Substitutions in an antibody Fv against ribosomal protein bS16

The target is bacterial small ribosomal subunit protein bS16: MTVIRLTRMGRNKKPFYRIVVTDSRKRRDSGWIESIGYFNPVVEPKVLKIDEERYNYWLSVGAKPSEKVKKLASK

The starting Fv, with heavy (HC) and light (LC) chains each numbered sequentially: VH: EVQLVESGGGLVQPGRSLRLSCAASGFTLSSYNMHWARQVPGKGLEWVSGIFYNVVYLEYADSVKGRFAMSRDNAKNSLYLEMNSLRTEDTALYYCAKIPLYSTRSSRYDMDVWGQGTTVTVSS VL: DIQMTQSPSSLSASVGDRVTITCRASQSIHNELSWYQQKPGKAPKLLINSASRLQSGVPPWFSGSGSGTDFTLTISSLQPEDFATYYCQQKFMLPFTFGQGTKVEIK

Predicted structure:
């Protein structure tokens, strides 16, 4: 099952996230299929950058965004 | 004809300050992740700092944190590195670079772009 | 910080040889590894992103493989223009550290 989720790339105490497409059946630390964006939760308003073309493609082929990703992408 | 051009290098005494500039042409600098890297001649590359565009995130290597400040001027399409409290260890060729962090084919500029570098020499 | 260790530090090879360079991460970096080529007096050039994605304009005799902690750059048939130093860089977690480099010399 292909999923779209956040994974942390920022240092300790300075959160910063990558939005990744991955296979939910694989180990958490195995390779990702694709990295399609970033999320900075520590500024106001919180800032999201997502490659809309790639996001929509993965949705069209049945990938499941996490609840956090779905909420962020809806604006 | 995408280009990055660094300037502002030179000879400077330890403890002093220097400002590096990086002018971008052929693309809008604020739309991409931008980085500074450095290299001592005959030695390896070292990542120095990065600014992640629209997400307003700055990060520095530990060796320069608290001494260097990276900034961007969108009107001039330019990137800056303010280097304070310079040490002899900071002597290097400094590159600015557009380095892709996406692993997707839809990136319009997924190729890296590097300048030619500007030399900083910190010596008494 | 994630340390990146390249092997070997240097090598000499003949035109047509298969060359293998390895890069090992101190912790898993998934597939967030890039390979760069740097020729003397020139800036680095990205060859491979995401461990195995060959960049546009890069010759087809370059390839990359690996995930997790162990990664390989392969030059399947070394050409005279491939004399250079090669660097890996992890782009998984800040700061984005480089390997120490591998110098490839043509005999």
């Amino acid at each position: 099952m292909t999923v779209i989720r956040l994974t942390r790339m920022g240092r300790n105490k300075k959160p910063f996230y990558r939005i990744v497409v991955t296979d939910s059946r694989k180990r958490r630390d195995s390779g990702w299929i694709e990295s399609i964006g970033y999320f900075n939760p520590v500024v106001e308003p919180k800032v999201l950058k997502i490659d809309e073309e790639r996001y929509n493609y993965w949705l069209s082929v049945g990938a499941k965004p996490s609840e956090k990703v779905k909420k962020l992408a809806s604006k | 004809e995408v280009q990055l051009v660094e300037s502002g290098g030179g000879l400077v005494q330890p403890g002093r300050s220097l400002r590096l500039s990086c002018a971008a042409s052929g693309f809008t600098l604020s739309s991409y992740n931008m980085h500074w890297a450095r290299q001592v001649p005959g030695k390896g590359l070292e990542w120095v700092s990065g600014i992640f565009y629209n997400v307003v995130y700055l990060e520095y290597a530990d060796s320069v944190k608290g001494r260097f400040a990276m900034s961007r001027d969108n009107a001039k399409n330019s990137l800056y590195l303010e280097m304070n409290s310079l040490r002899t260890e900071d002597t290097a060729l400094y590159y600015c670079a557009k380095i892709p962090l996406y692993s997707t084919r839809s990136s319009r500029y997924d190729m890296d772009v590097w300048g030619q570098g500007t030399t900083v020499t910190v010596s008494s | 910080d994630i340390q990146m260790t390249q092997s070997p530090s240097s090598l000499s090879a003949s035109v047509g040889d298969r060359v293998t360079i390895t890069c090992r991460a101190s912790q898993s970096i998934h597939n967030e590894l890039s390979w760069y080529q740097q020729k003397p007096g020139k800036a680095p050039k990205l060859l491979i992103n995401s461990a195995s994605r060959l960049q546009s304009g890069v010759p087809p005799w370059f390839s990359g493989s690996g995930s997790g902690t162990d990664f390989t750059l392969t030059i399947s048939s070394l050409q005279p223009e491939d004399f250079a130093t090669y660097y890996c860089q992890q782009k998984f977690m800040l700061p984005f550290t480089f390997g120490q480099g591998t110098k490839v010399e043509i005999k």

All structures and binding effects here are computed rather than measured, and may be mistaken.

Problem: LC E32 in CDR-L1 lies against target R18 and W32, and LC M93 in CDR-L3 against target M9. If a candidate with LC E32Q and M93R were built, would it outbind the starting design?

Solution: Most likely, by prediction, and it becomes the parent sequence. LC Q32 keeps only target W32, while LC R93 still meets M9, as its long aliphatic stem allows. These contacts do not explain the gain.

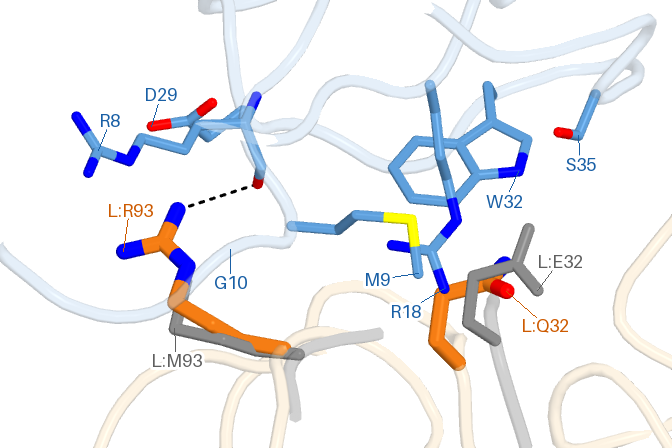
LC E32Q and M93R near target M9, R18 and W32, with old side chains gray, new ones orange and target residues blue. The close-ups each come from a single predicted structure, whose polar contacts are dashed; the text counts only contacts that most of the models share.

Problem: HC Y57 in CDR-H2 touches target K14 and F16 and hydrogen-bonds to the K14 backbone. HC Y102 in CDR-H3 covers target I36, G37 and Y38. Do HC Y57F and Y102P make a better binder?

Solution: No, a far worse one is predicted, with no reliable pose. Phenylalanine lacks the hydroxyl, but proline may be the harsher change, removing an aromatic ring and constraining the loop.

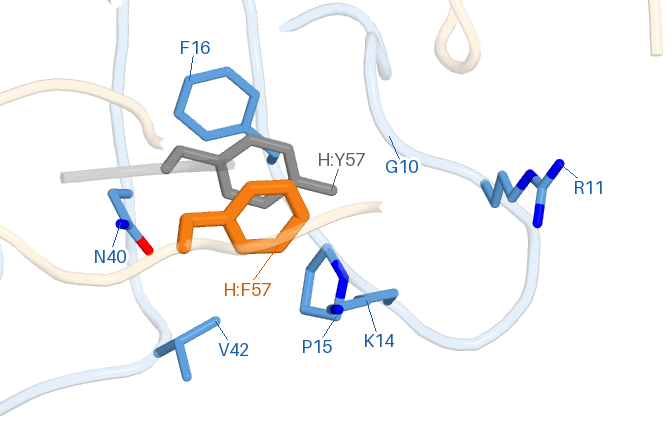
HC Y57F near target K14 and F16.

Problem: HC F52 in CDR-H2 rests on target F16, and LC R93 on target M9. True or false: HC F52Y with LC R93K would impair recognition.

Solution: True, recognition is predicted to suffer. Both new residues keep the same partners, so the contacts leave open why these conservative substitutions fall short.

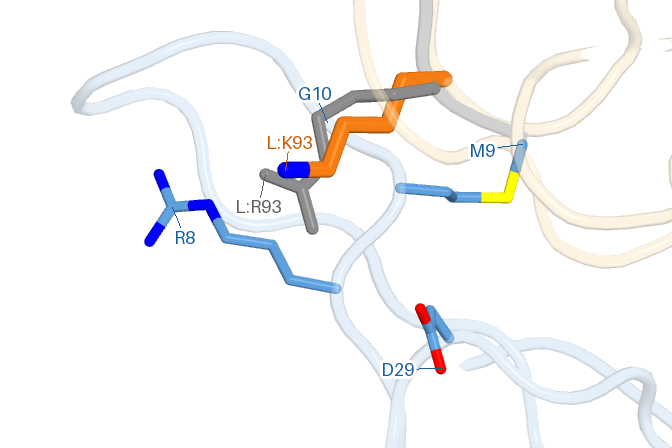
LC R93K near target R8, M9 and G10.

Problem: HC N33 in CDR-H1 grazes target Y38, and LC L94 in CDR-L3 makes a backbone hydrogen bond with target M9. Do HC N33H and LC L94I leave binding intact?

Solution: No, predicted binding is impaired. HC H33 leans on target Y38, and LC I94 keeps its bond while contacting target M9 and F16. Added contact evidently need not mean a better fit.

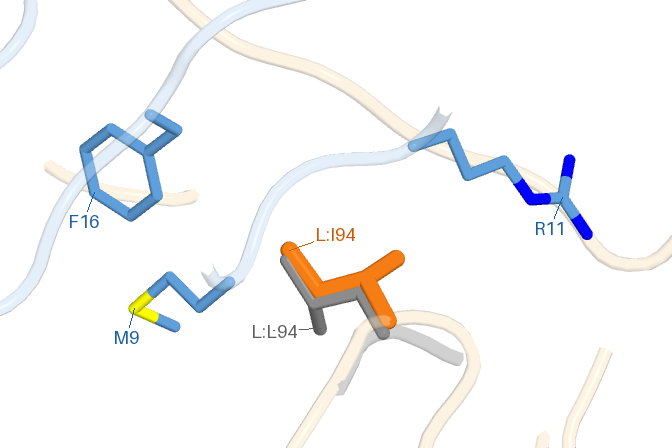
LC L94I near target M9, R11 and F16.

Problem: HC V56 in CDR-H2 brushes target N40, and HC T104 in CDR-H3 contacts target E34. How do HC V56G and T104S alter recognition?

Solution: Predicted recognition improves, and both join the parent sequence. HC S104 has no stable contact, but the HC G56 backbone hydrogen-bonds to target N40, and HC Y57 gains target N40 and V42. Glycine's flexibility may let CDR-H2 settle closer.

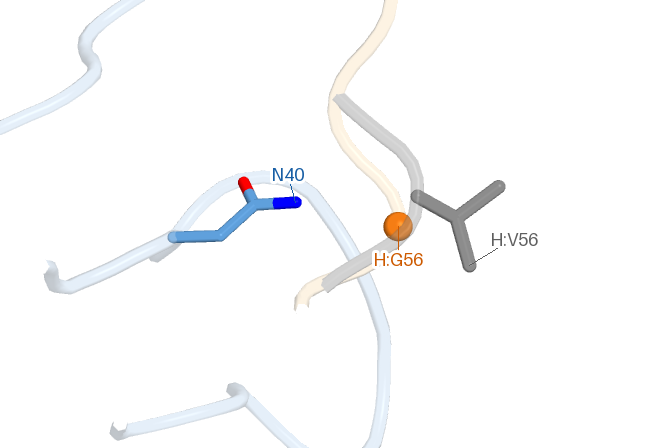
HC V56G beside target N40.

Problem: HC N33 now hydrogen-bonds to target Y38, while HC F52 sits against target M9, F16 and Y38. What happens to binding with HC N33D and F52I?

Solution: Predicted binding stays about level, and the parent sequence stands. HC D33 keeps the bond, and HC I52 retains target F16 and Y38. Some neighbouring contacts go, but another hydrophobic side chain seems tolerable here.

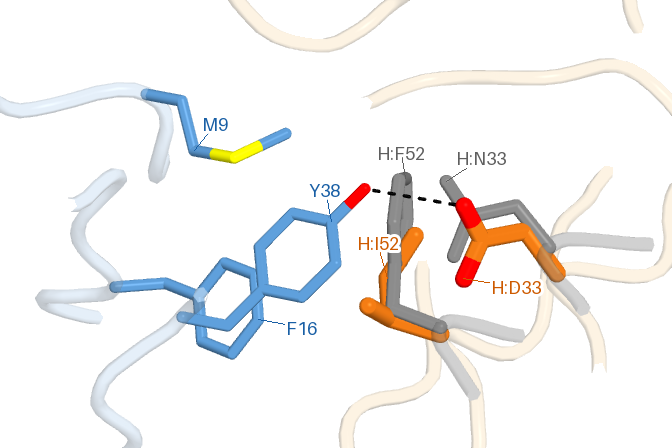
HC N33D and F52I near target M9, F16 and Y38.

Problem: HC P100 in CDR-H3 skims target Y38. LC H30 in CDR-L1 touches target R28, D29 and G31, bonding to the R28 backbone. LC F92 in CDR-L3 lies on target W32, its backbone bonded to R18. Would a candidate with HC P100S, LC H30V and LC F92Y beat the parent sequence?

Solution: The prediction says yes, and all three carry forward. HC S100 makes no lasting contact, LC V30 trades target R28 for W32, and LC Y92 keeps the same partners. Nonpolar contact around target W32 may help, though no substitution is isolated.

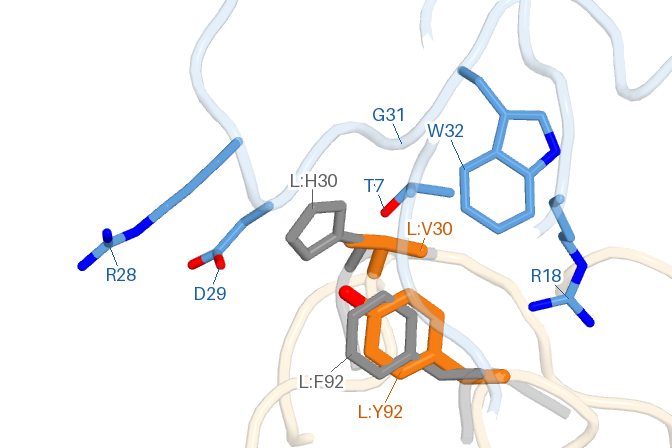
LC H30V and F92Y near target R18, D29, G31 and W32.

Problem: HC N33 bonds to target Y38, and HC Y102 now touches only target I36. Do HC N33D and Y102F make a better binder?

Solution: Yes, in the model, and both enter the parent sequence. HC D33 both bonds to and presses against target Y38. HC F102 spreads across target I36, G37, Y38, K49 and D51, perhaps seating better without a hydroxyl to accommodate. HC N33D brought no gain alongside F52I, which hints at Y102F without proving it.

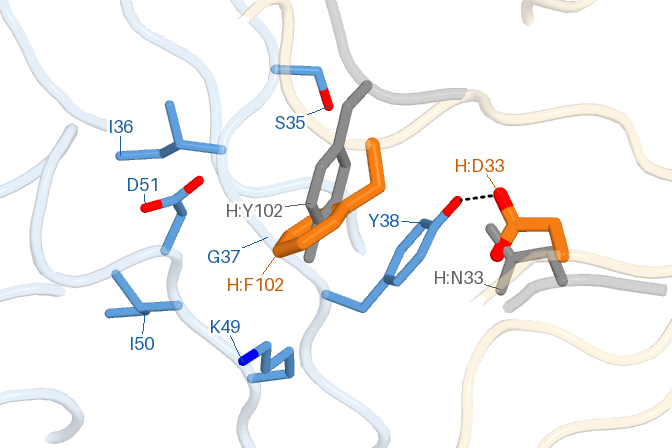
HC N33D and Y102F near target I36, G37, Y38, K49 and D51.

Problem: HC Y57 bonds to the target K14 backbone and contacts K14, F16, N40 and V42. HC S103 in CDR-H3 pairs backbones with target S35, and LC L94 with target M9, which it also touches. True or false: HC Y57F, HC S103T and LC L94V would impair recognition.

Solution: False, predicted recognition holds roughly steady, and the parent sequence stays. HC F57 loses the bond and keeps only target K14 and F16. Both backbone pairings survive, HC T103 adds a bond to target S35, and LC V94 reaches target G10, possibly compensating. This points to HC Y102P as the likelier cause of the earlier collapse.

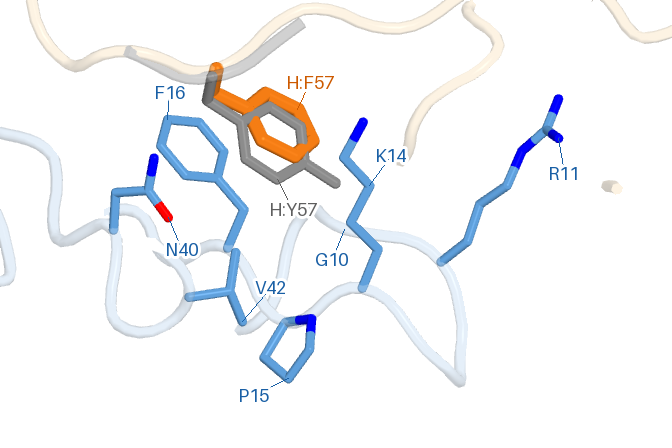
HC Y57F near target K14, F16, N40 and V42.

Problem: HC F52 contacts target M9, F16 and Y38, while HC L101 in CDR-H3 only skirts target M9, R18, S35 and Y38. Do HC F52I and L101P leave binding intact?

Solution: Yes, predicted binding is essentially untouched, so neither is adopted. HC I52 keeps the same hydrophobic partners, and HC P101 meets target Y38, bonding through its backbone. Proline appears acceptable where the old side chain did little.

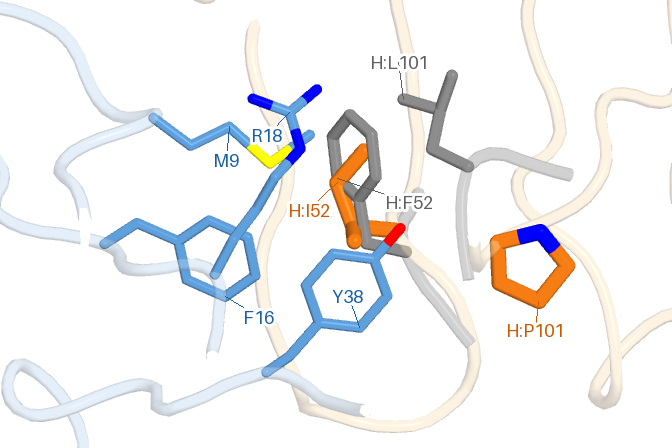
HC F52I and L101P near target M9, F16 and Y38.

Problem: HC F52 and Y57 both touch target F16, with HC Y57 also bonded to the target K14 backbone. How do HC F52K and Y57P alter recognition?

Solution: Predicted recognition worsens sharply, and no trustworthy pose emerges. Lysine probably puts charge into a hydrophobic patch, while proline removes an aromatic ring and may distort CDR-H2.

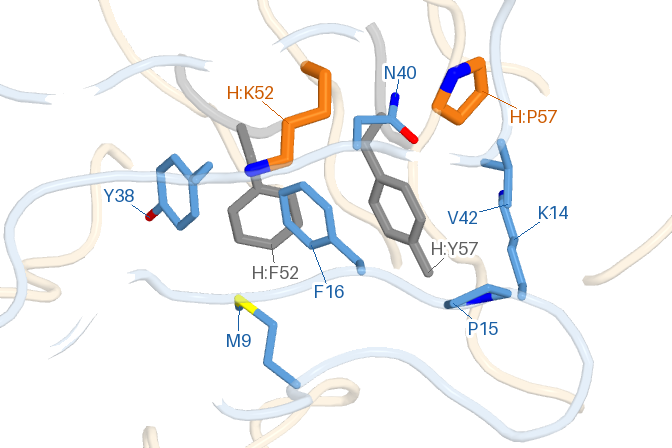
HC F52K and Y57P, laid onto the parent sequence's pose, near target M9, K14, F16 and Y38.

Problem: The same HC rings span target M9, K14, F16, Y38, N40 and V42. What happens to binding with HC F52D and Y57N?

Solution: Predicted binding drops steeply, again without a dependable pose. Neither charge at HC position 52 has fared well, suggesting that this patch needs nonpolar cover, although HC Y57 changes both times too.

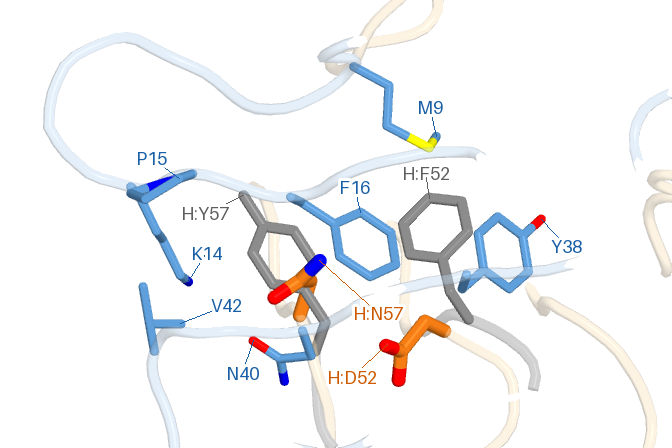
HC F52D and Y57N, laid onto the parent sequence's pose, near target M9, K14, F16 and Y38.

Problem: HC Y57 bonds to target K14, LC Y92 lies on target W32 and bonds to R18, and LC L94 holds target M9. Would a candidate with HC Y57F, LC Y92A and LC L94F beat the parent sequence?

Solution: Probably not, as it is predicted to fall short. HC F57 keeps its packing without the bond, and LC F94 adds target R11 and F16. LC A92 loses target W32 and the R18 bond. Since HC Y57F has been tolerated once, the LC substitutions are the likelier cause.

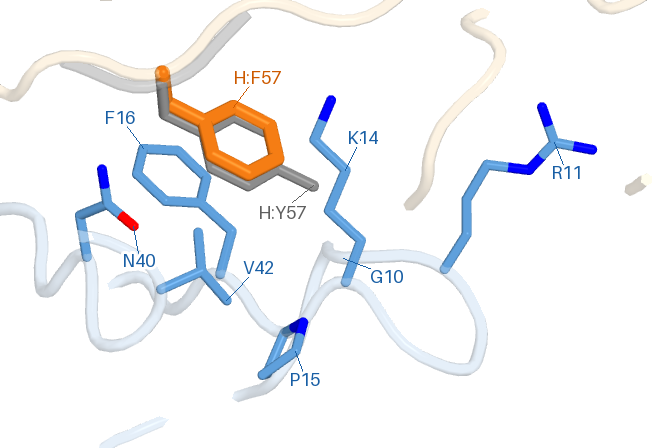
HC Y57F near target K14, F16, N40 and V42.

Problem: HC Y53 in CDR-H2 contacts target Y38 and K49. In CDR-L3, LC R93 touches target M9 and bonds to the R8 backbone, and LC P95 touches target R11. Do HC Y53D, LC R93Y and LC P95S make a better binder?

Solution: No, the model gives a much worse one. HC D53 exchanges target K49 for V47, LC Y93 meets only target G10, and LC S95 loses steady contact. HC F52 also leaves target M9 and F16, suggesting a displaced hydrophobic core.

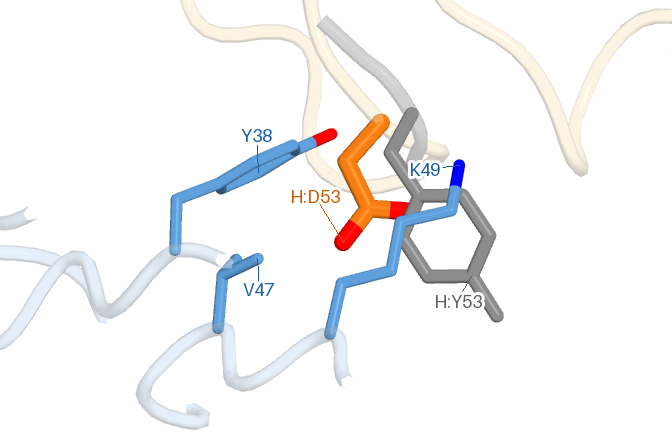
HC Y53D near target Y38, V47 and K49, with the old binder laid onto the new pose.

Problem: HC G56 bonds through its backbone to target N40, as LC Y92 does to target R18 while covering W32. True or false: HC G56I with LC Y92G would impair recognition.

Solution: True, and the predicted loss is large. Both backbone bonds persist and HC I56 reaches target V47, but LC G92 leaves target W32. The missing ring echoes LC Y92A, and isoleucine may undo the freedom that glycine gave CDR-H2.

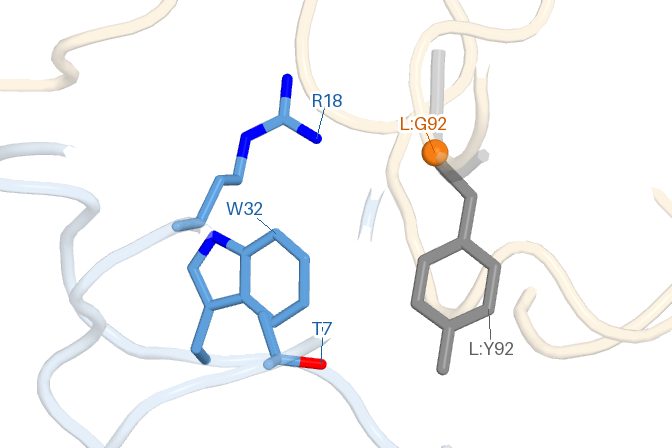
LC Y92G near target T7, R18 and W32.

Problem: HC V55 in CDR-H2 contacts target F16, Y38, N40 and V47, its backbone bonded to N40. LC N31 in CDR-L1 grazes target G31 and W32. Do HC V55P and LC N31F leave binding intact?

Solution: No, predicted binding is severely impaired. LC F31 lies against target S30, G31 and W32, but HC P55 keeps only target V47, and HC positions 55 and 56 both lose their bonds to target N40. Proline lacks a backbone NH and probably reshapes this turn.

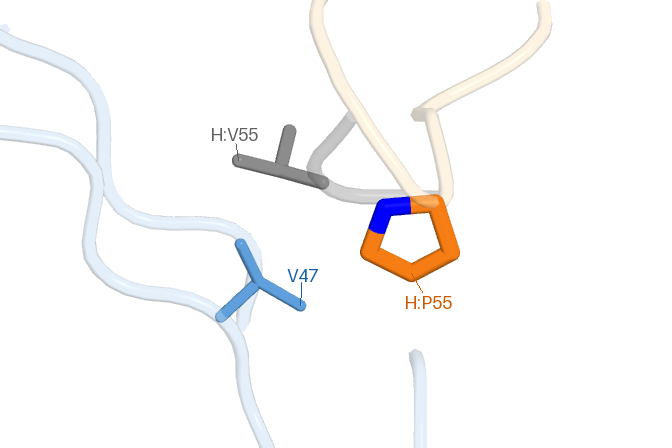
HC V55P near target V47, with the old binder laid onto the new pose.

The best design carries HC N33D, V56G, P100S, Y102F and T104S with LC H30V, E32Q, F92Y and M93R. It is predicted to bind far better than the starting design, with a confidently modelled interface.

Its sequence is: VH: EVQLVESGGGLVQPGRSLRLSCAASGFTLSSYDMHWARQVPGKGLEWVSGIFYNVGYLEYADSVKGRFAMSRDNAKNSLYLEMNSLRTEDTALYYCAKISLFSSRSSRYDMDVWGQGTTVTVSS VL: DIQMTQSPSSLSASVGDRVTITCRASQSIVNQLSWYQQKPGKAPKLLINSASRLQSGVPPWFSGSGSGTDFTLTISSLQPEDFATYYCQQKYRLPFTFGQGTKVEIK

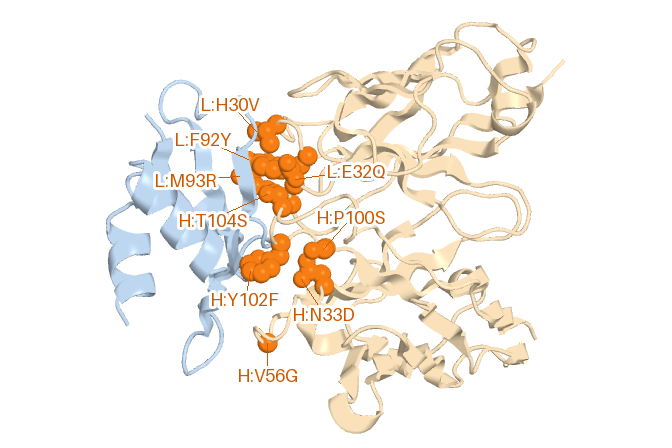
The final complex, with the target pale blue, the binder pale orange and side chains that differ from the start as orange spheres.

The predictions favor hydrophobic cover over target M9, F16 and Y38: phenylalanine or isoleucine at HC 52, valine at HC 55, and aromatic rings at HC 53 and 57. They favor glycine at HC 56 beside target N40, aspartate at HC 33 bonded to target Y38, and phenylalanine at HC 102 along target I36 to Y38. Target W32 appears to want a ring at LC 92, flanked by LC V30 and Q32, while LC R93 and L94 hold target M9. Backbone bonds to target M9, R18, S35 and N40 accompany this packing.

The predictions argue against charge at HC 52, proline at HC 55, 57 or 102, bulk at HC 56, and tiny residues at LC 92. Because every candidate combines substitutions, each of these preferences is an inference.